The target was an XRE family transcriptional regulator from Collinsella.

Target sequence: MDERAKQILGRRVEETRRDLGISKVDFCVATGISRPYLDRIEDGTANFTLKVLFKIAPALGMTVSELLEGIE

Starting nanobody, numbered sequentially along the chain: EVQLVESGGGVVQPGGSLRLSCAASGFTFSDYAMYWYRQAAGIERELIASINFAGETFYVDSVKGRFTISRDNSENTMYLQMNSLRAEDTGLYYCARASRPRGYTGSTIGYWGQGTLVTVSS

A model of the two together, with the target as the first chain:
């Protein structure tokens, strides 16, 4: 996953999570991902596995396809 | 005009069950993610469950395993089945719709219902 794609996804995850009113703690507990991993995701420095995308996207009210919109 | 009308709230004893409905009109229901929020007295609304246009669901930990969100696109209605209710589940329950339809990213909450009251007391 290239550097720009990680930055776009990270921004998208952070903004949508905040707009829905979900704290990082609650998001991690509900999705089963660790807080350090969520921090790296939102900072744009983590790779997403397919498994993680399928955990994260529903928490944001999206499909994986919507979460990846416009990323090549 | 977008309208979201919640129903099914009431008074129930701890351990009881309720089923909430959200009747939607004024938009293509099947194109939107839908949400349940709740608000206890003196605190901000909190998200409790969501369901996207494809039917994939999300629950906060405090309701996971007890609550089930569902949708019936043919009836333009979203549901919340609430089982094993606890006193801390007491509050106003709001139906909400995403601001943008399927295929768009960065959606927020665009519309709210007026709420239905759920009271869990012994």
């Amino acid at each position: 996953m290239d550097e720009r794609a990680k930055q776009i996804l990270g921004r998208r995850v952070e903004e949508t999570r905040r707009d829905l009113g979900i704290s990082k703690v609650d998001f991690c507990v509900a999705t089963g991902i660790s807080r350090p991993y969520l921090d790296r995701i939102e900072d744009g420095t983590a790779n997403f596995t397919l498994k993680v995308l399928f955990k994260i996207a529903p928490a944001l009210g999206m499909t994986v396809s919507e979460l990846l919109e416009g990323i090549e | 005009e977008v309208q979201l009308v919640e129903s099914g709230g009431g008074v129930v004893q701890p351990g009881g069950s309720l089923r909430l409905s959200c009747a939607a009109s004024g938009f293509t229901f099947s194109d939107y993610a839908m949400y349940w929020y709740r608000q206890a007295a003196g605190i901000e609304r909190e998200l409790i469950a969501s369901i996207n246009f494809a039917g994939e669901t999300f629950y906060v930990d405090s309701v996971k395993g007890r609550f089930t969100i569902s949708r019936d696109n043919s009836e333009n209605t979203m549901y919340l089945q609430m089982n094993s209710l606890r006193a801390e589940d007491t509050g106003l329950y709001y139906c909400a719709r995403a601001s943008r339809p399927r295929g768009y990213t960065g959606s927020t909450i665009g519309y709210w219902g007026q709420g239905t009251l759920v009271t869990v007391s012994s």

All structures and binding outcomes here are predictions from a modelled interface, not measurements.

Round 1 introduced Tyr35Phe + Asn52Trp into the nanobody. Tyr35 in CDR1 had rested on target Leu20, while Asn52 in CDR2 lay against target Gly61 and Met62 and hydrogen-bonded to the Met62 backbone. Computed binding fell sharply, and the starting design remained the parent. The variant could not be placed reliably on the target. Tryptophan may have been too bulky so near the target backbone, but the two mutations' effects could not be separated.

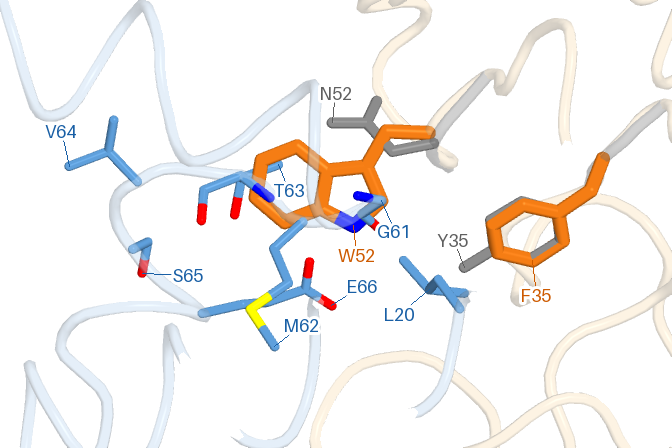
Tyr35Phe + Asn52Trp laid onto the parent's pose near target Leu20, Gly61 and Met62, with old side chains gray, new ones orange and target residues blue. Dashes in these pictures mark polar contacts in a single prediction; the text goes by what most predictions agree on, which may be fewer bonds.

Round 2 tested Ser107Arg in CDR3, where serine had only grazed target Thr16. The mutation was predicted to strengthen binding and was carried forward. Arginine lay along target Thr16, Leu20 and Met62, hydrogen-bonded to the Gly61 backbone and formed a salt bridge with Glu66. Its long stem and charged tip probably suited a nonpolar patch bordered by an acid. Binder Ala33 and Thr105 also gained contact with target Gly61 and Glu69, respectively, while binder Phe58 left target Ile22 and Pro58.

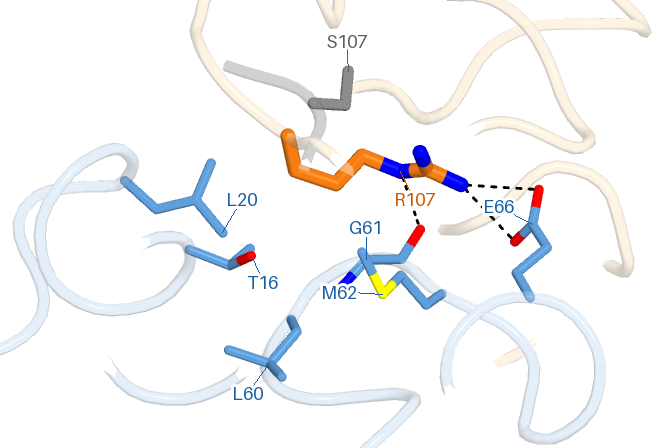
Ser107Arg with target Thr16, Leu20, Gly61, Met62 and Glu66.

In round 3, Asn52Trp alone replaced the asparagine bonded to the backbone of target Met62. The modelled interaction became much weaker, and the mutation was dropped. Again no dependable bound arrangement emerged. Tryptophan was therefore enough to disrupt this parent's model, plausibly through crowding and loss of the hydrogen bond.

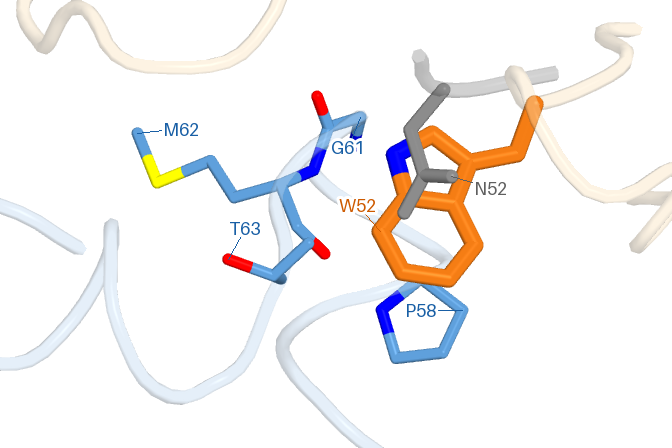
Asn52Trp beside target Pro58, Gly61, Met62 and Thr63.

Round 4 made Glu56Thr at a CDR2 position that leaned on target Pro58. Computed binding went down, so glutamate stayed. Threonine still touched Pro58, and binder Phe58 regained contact with it, but framework Lys64 lost its hydrogen bond to the backbone of target Ala30. These shifts did not clearly explain the decline.

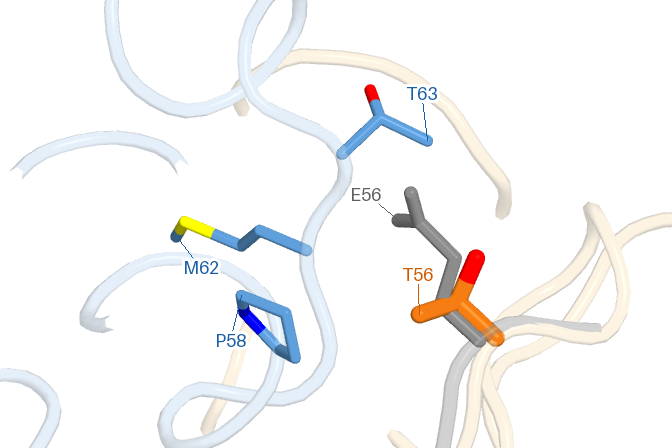
Glu56Thr near target Pro58, Met62 and Thr63.

Round 5 combined Ala54Ser + Arg107Pro. Ala54 in CDR2 had just brushed target Thr63, whereas Arg107 reached target Thr16, Leu20, Gly61, Met62 and Glu66. The pair was predicted to be severely damaging and was discarded. Ser54 remained as peripheral as alanine, and Pro107 only skimmed target Asp19. Binder Thr108 shifted from target Asp19 to Leu20, and binder Thr105 left target Glu69. Losing the arginine's contacts seemed the likelier cause, perhaps compounded by proline's constraint on the loop, though neither mutation was tested alone.

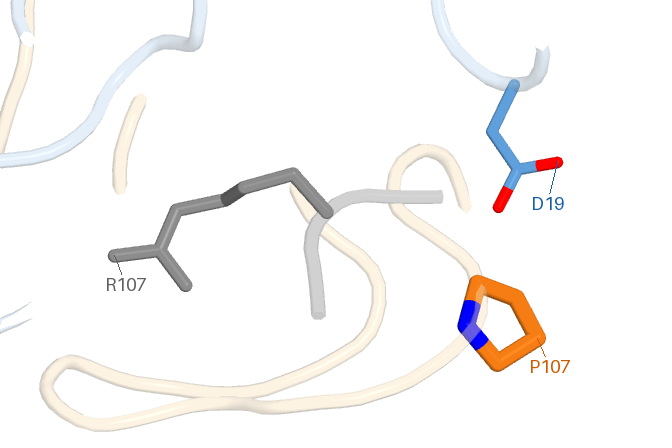
Arg107Pro near target Asp19, with the parent laid onto the new pose.

Round 6 paired Asn52Ser + Phe58Trp in CDR2. Asn52 had held the backbone of target Met62, and Phe58 had covered target Ala30 and Ala59. Predicted binding dropped steeply, leaving the parent in place. Trp58 additionally reached target Ile22 and Pro58, and binder Ser50 bonded to the Pro58 backbone. Ser52, however, made only glancing contact and no hydrogen bond, and binder Ala33 and Glu56 lost their packing. Serine may have been too short, or the larger ring may have displaced its neighbours.

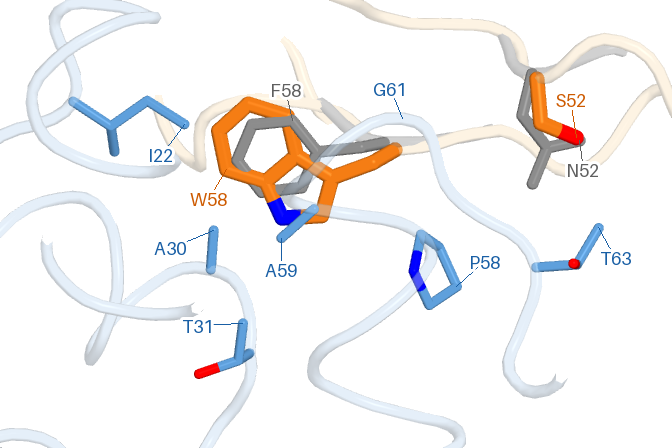
Asn52Ser + Phe58Trp with target Ile22, Ala30, Pro58, Ala59 and Gly61.

Round 7 tried Arg107Ile, replacing the side chain that stretched from target Thr16 and Leu20 to Glu66. This was predicted to weaken binding and was not kept. Isoleucine retained only the contact with target Met62, and binder Thr105 parted from target Glu69. A shorter hydrocarbon apparently could not match arginine's reach and polar bonds.

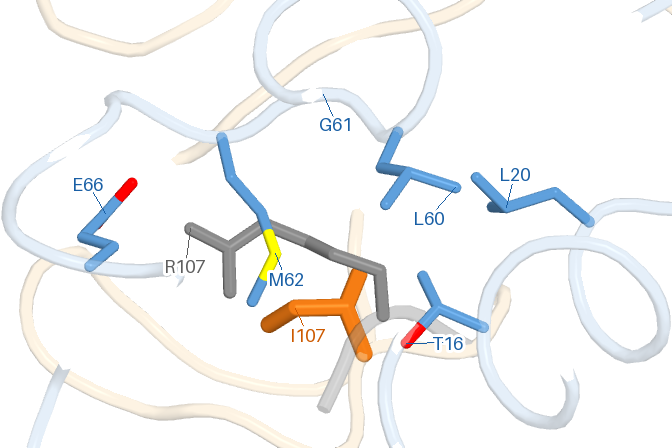
Arg107Ile among target Thr16, Leu20, Met62 and Glu66.

In round 8, Asn52Leu + Arg107Leu replaced side chains that hydrogen-bonded to the target backbone at Met62 and Gly61, respectively. The modelled interaction weakened greatly, and the parent stood. No trustworthy complex was obtained. Leucine's side chain can form neither bond, which offered a possible explanation without dividing the blame.

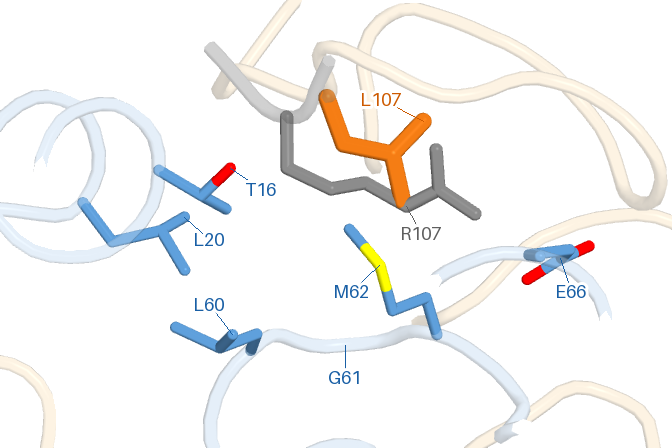
Arg107Leu with target Leu20, Gly61, Met62 and Glu66.

Round 9 introduced Phe53Lys in CDR2, where the ring had lain against target Thr63 and Glu66. Computed binding went up, and this variant became the parent. Lysine packed against Glu66 and formed a salt bridge with it, suggesting that a positive charge suited this acidic spot better than a ring. Binder Phe58, Tyr104 and Thr108 gained contact with target Ile22, Arg12 and Leu20, respectively. Binder Lys64 and Gly103 lost their hydrogen bonds to the target, and binder Thr105 left target Arg12.

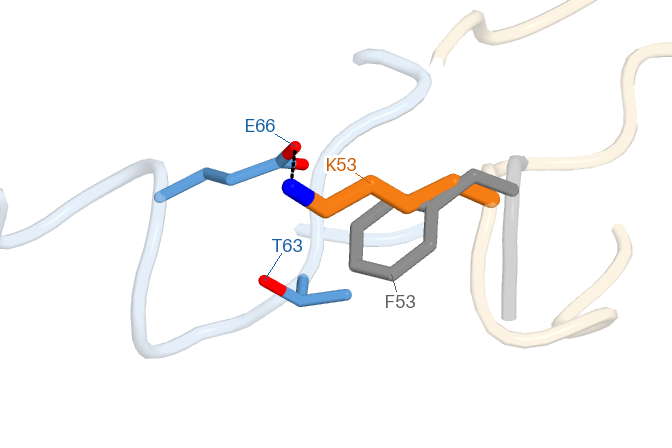
Phe53Lys beside target Thr63 and Glu66.

Round 10 tested Tyr35Phe + Asn52Leu. Tyr35 now touched target Leu20 and Gly61, and Asn52 still bonded to the backbone of target Met62. The combination was predicted to weaken binding greatly and was set aside. Phe35 kept tyrosine's contacts, while Leu52 lay against target Pro58, Gly61 and Met62 without the hydrogen bond. Binder Ala33 and Lys53 lost packing, although binder Gly103 regained its bond to target Glu66. The contacts pointed toward position 52, where nonpolar packing seemed a poor substitute for the amide's bond.

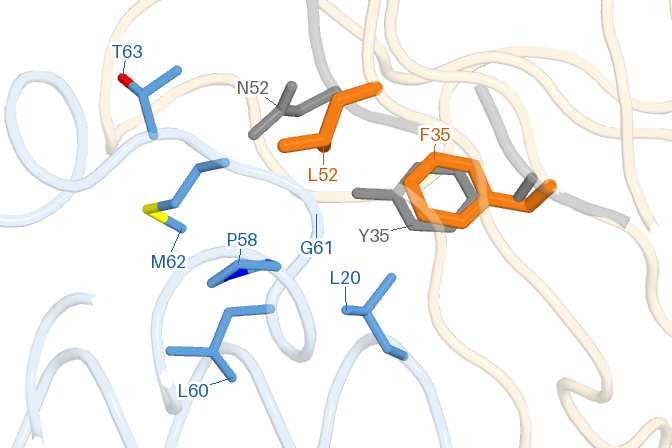
Tyr35Phe + Asn52Leu with target Leu20, Pro58, Gly61 and Met62.

Round 11 made Ser50Arg at a CDR2 serine lying just within reach of target Pro58 and Gly61. Computed binding plunged, and serine was retained. The model found no convincing placement for the variant, possibly because there was too little room for arginine between the two proteins.

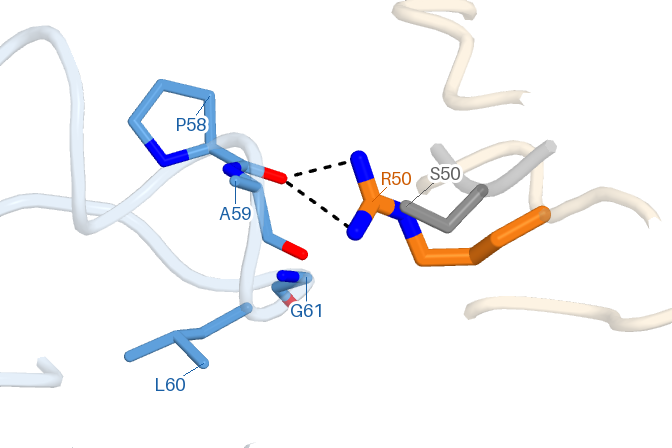
Ser50Arg next to target Pro58, Ala59, Leu60 and Gly61.

Round 12 combined Asp31Ser + Lys53Tyr. Asp31 in CDR1 had no consistent partner, while Lys53 formed the salt bridge with target Glu66. The pair was predicted to be highly damaging and went no further. Ser31 stayed unengaged, and Tyr53 rested on target Thr63 and Glu66 with no charge pairing. In CDR3, Gly103 and Thr105 gained contacts as Tyr104 and Thr108 lost some. The missing salt bridge was a plausible cause, in line with round 9, but an effect of Asp31Ser could not be excluded.

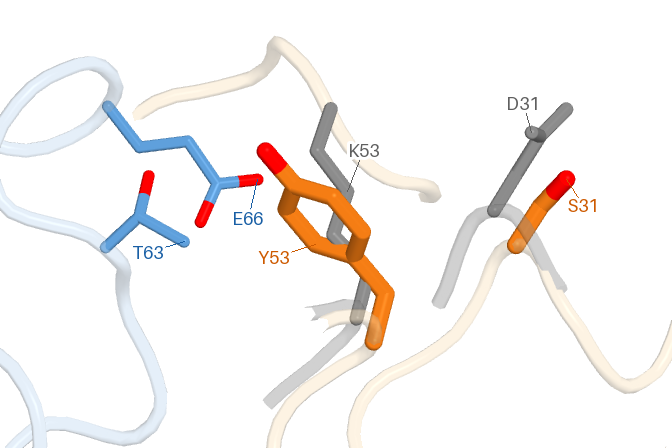
Asp31Ser + Lys53Tyr with target Thr63 and Glu66.

Round 13 tried Thr105Ser at a CDR3 position that by then had no lasting contact with the target. Predicted binding was essentially unchanged, and the parent was kept. Serine found no partner either, so threonine's methyl group probably contributed little.

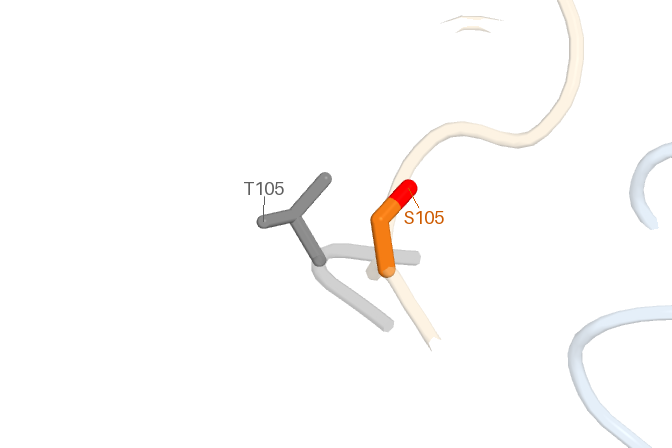
Thr105Ser, with no target residue near enough to draw.

In round 14, Tyr104Leu replaced a CDR3 ring that lay against target Arg12. The mutation was predicted to be tolerated, with no clear gain, and was not adopted. Leu104 bonded to Arg12 through its own backbone and touched target Glu69. Binder Arg107 recovered contacts with target Gly61, Met62 and Glu66 that were no longer steady in the parent, while binder Thr108 left target Leu20. The gains and losses may have cancelled.

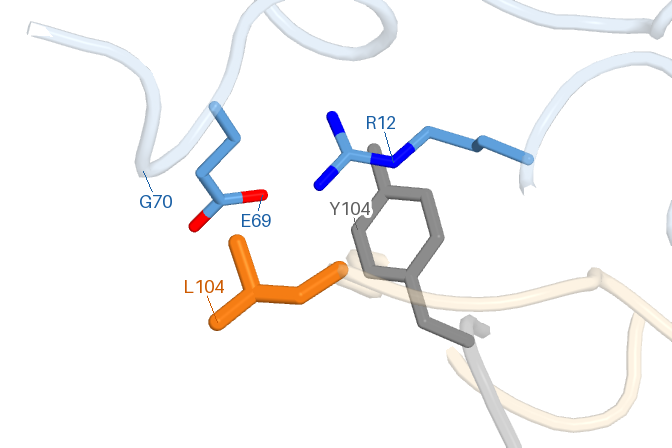
Tyr104Leu near target Arg12, Glu69 and Gly70, with the parent laid onto the new pose.

Round 15 tested Ala33Ser in CDR1, where alanine had sat against target Gly61. The modelled interaction got far weaker, so alanine stayed. Serine exchanged that packing for a hydrogen bond to the Gly61 backbone. The new bond may not have repaid the cost of stripping water from a hydroxyl and fitting it into a tight space.

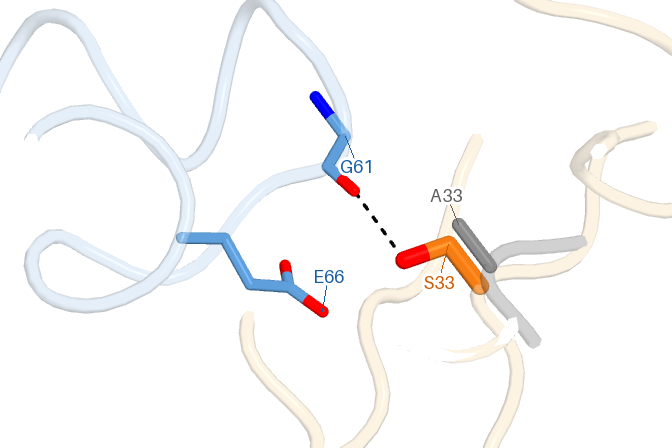
Ala33Ser with target Gly61 and Glu66.

Round 16 made Tyr104Arg, again replacing the ring beside target Arg12. Computed binding stayed about level, and tyrosine was retained. Like leucine, arginine bonded to Arg12 through its own backbone, with the same shifts at binder Arg107 and Thr108. Similar results from such different side chains suggested a permissive position.

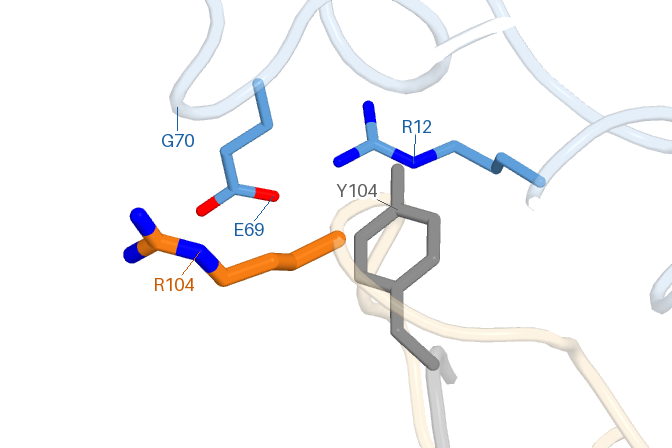
Tyr104Arg near target Arg12, Glu69 and Gly70, with the parent overlaid on the new pose.

Round 17 paired Tyr35Phe + Arg100Gly. Tyr35 had contacted target Leu20 and Gly61, and Arg100 in CDR3 had no regular partner. Together they were predicted to be advantageous, and both were carried forward. Phe35 kept the same neighbours and Gly100 remained unengaged, so the contacts did not explain the gain. Removing a hydroxyl beside Leu20 or freeing the loop might have helped, but neither mutation could be credited alone. The result did strengthen the suspicion that position 52 lay behind the losses in rounds 1 and 10.

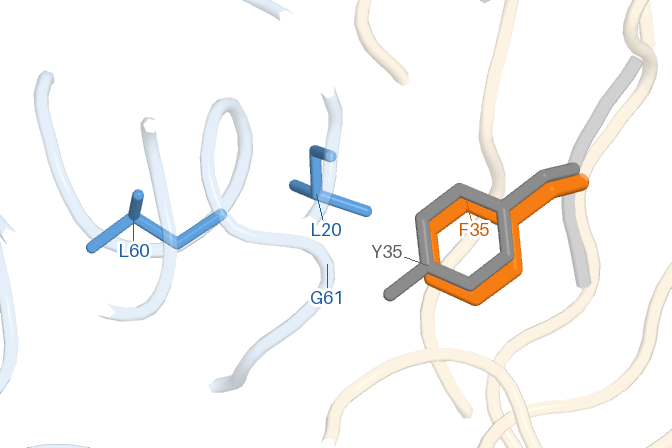
Tyr35Phe beside target Leu20, Leu60 and Gly61.

Round 18 introduced Glu56Asp, shortening the acid that rested on target Pro58. The modelled interaction hardly changed, and the parent was kept. Aspartate preserved the Pro58 contact, and binder Thr108 gained a hydrogen bond to target Asp19. Since threonine had also touched Pro58 yet fared worse, negative charge or the absence of branching near the backbone may have mattered here.

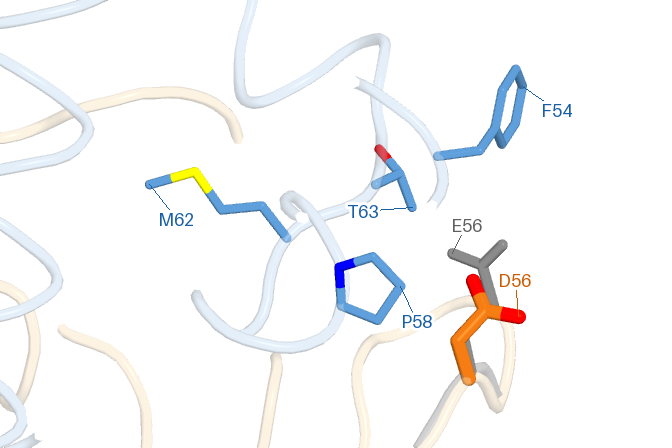
Glu56Asp with target Phe54, Pro58, Met62 and Thr63.

The best design came from round 17. It carried Tyr35Phe + Phe53Lys + Arg100Gly + Ser107Arg and was predicted to bind far more strongly than the starting nanobody.

Final sequence: EVQLVESGGGVVQPGGSLRLSCAASGFTFSDYAMFWYRQAAGIERELIASINKAGETFYVDSVKGRFTISRDNSENTMYLQMNSLRAEDTGLYYCARASGPRGYTGRTIGYWGQGTLVTVSS

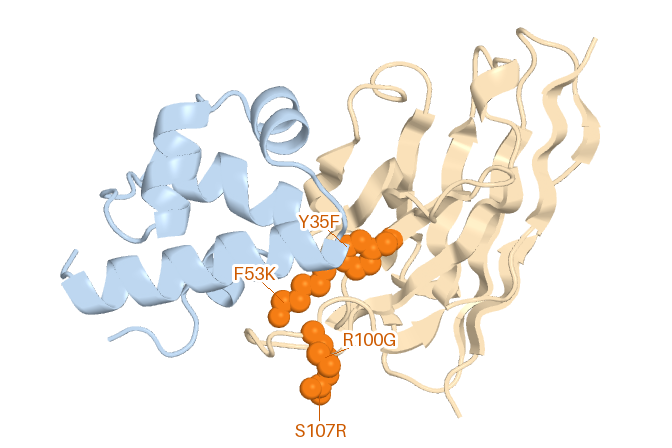
The whole final complex, with the target pale blue, the binder pale orange and side chains that differ from the start as orange spheres.

Overall, the predictions favored a close fit around target Gly61 and Met62, supplied by a small nonpolar alanine at binder position 33 and a backbone-bonding asparagine at 52. Hydrophobic contacts surrounded this core: binder Phe35 and Ile109 met target Leu20, binder Leu47 and Phe58 met target Ile22, and Phe58 also covered target Ala30 and Ala59. Framework Tyr37 bonded to the backbone of target Leu20, though it, Leu47 and Ile109 were never varied.

Near target Glu66, the predictions favored positive side chains, lysine at binder position 53 and arginine at 107. The lysine's salt bridge persisted in the final model, whereas the arginine's contacts were no longer steady, leaving its exact role less certain. Either acid served at binder position 56, and positions 104 and 105 accepted the substitutions tried. The changes to avoid in the binder, by these predictions, were a hydroxyl at 33, arginine at 50, threonine at 56 and uncharged replacements at 53 or 107. Asn52 looked especially worth keeping, since every variant that replaced it, alone or in a pair, had much weaker computed binding.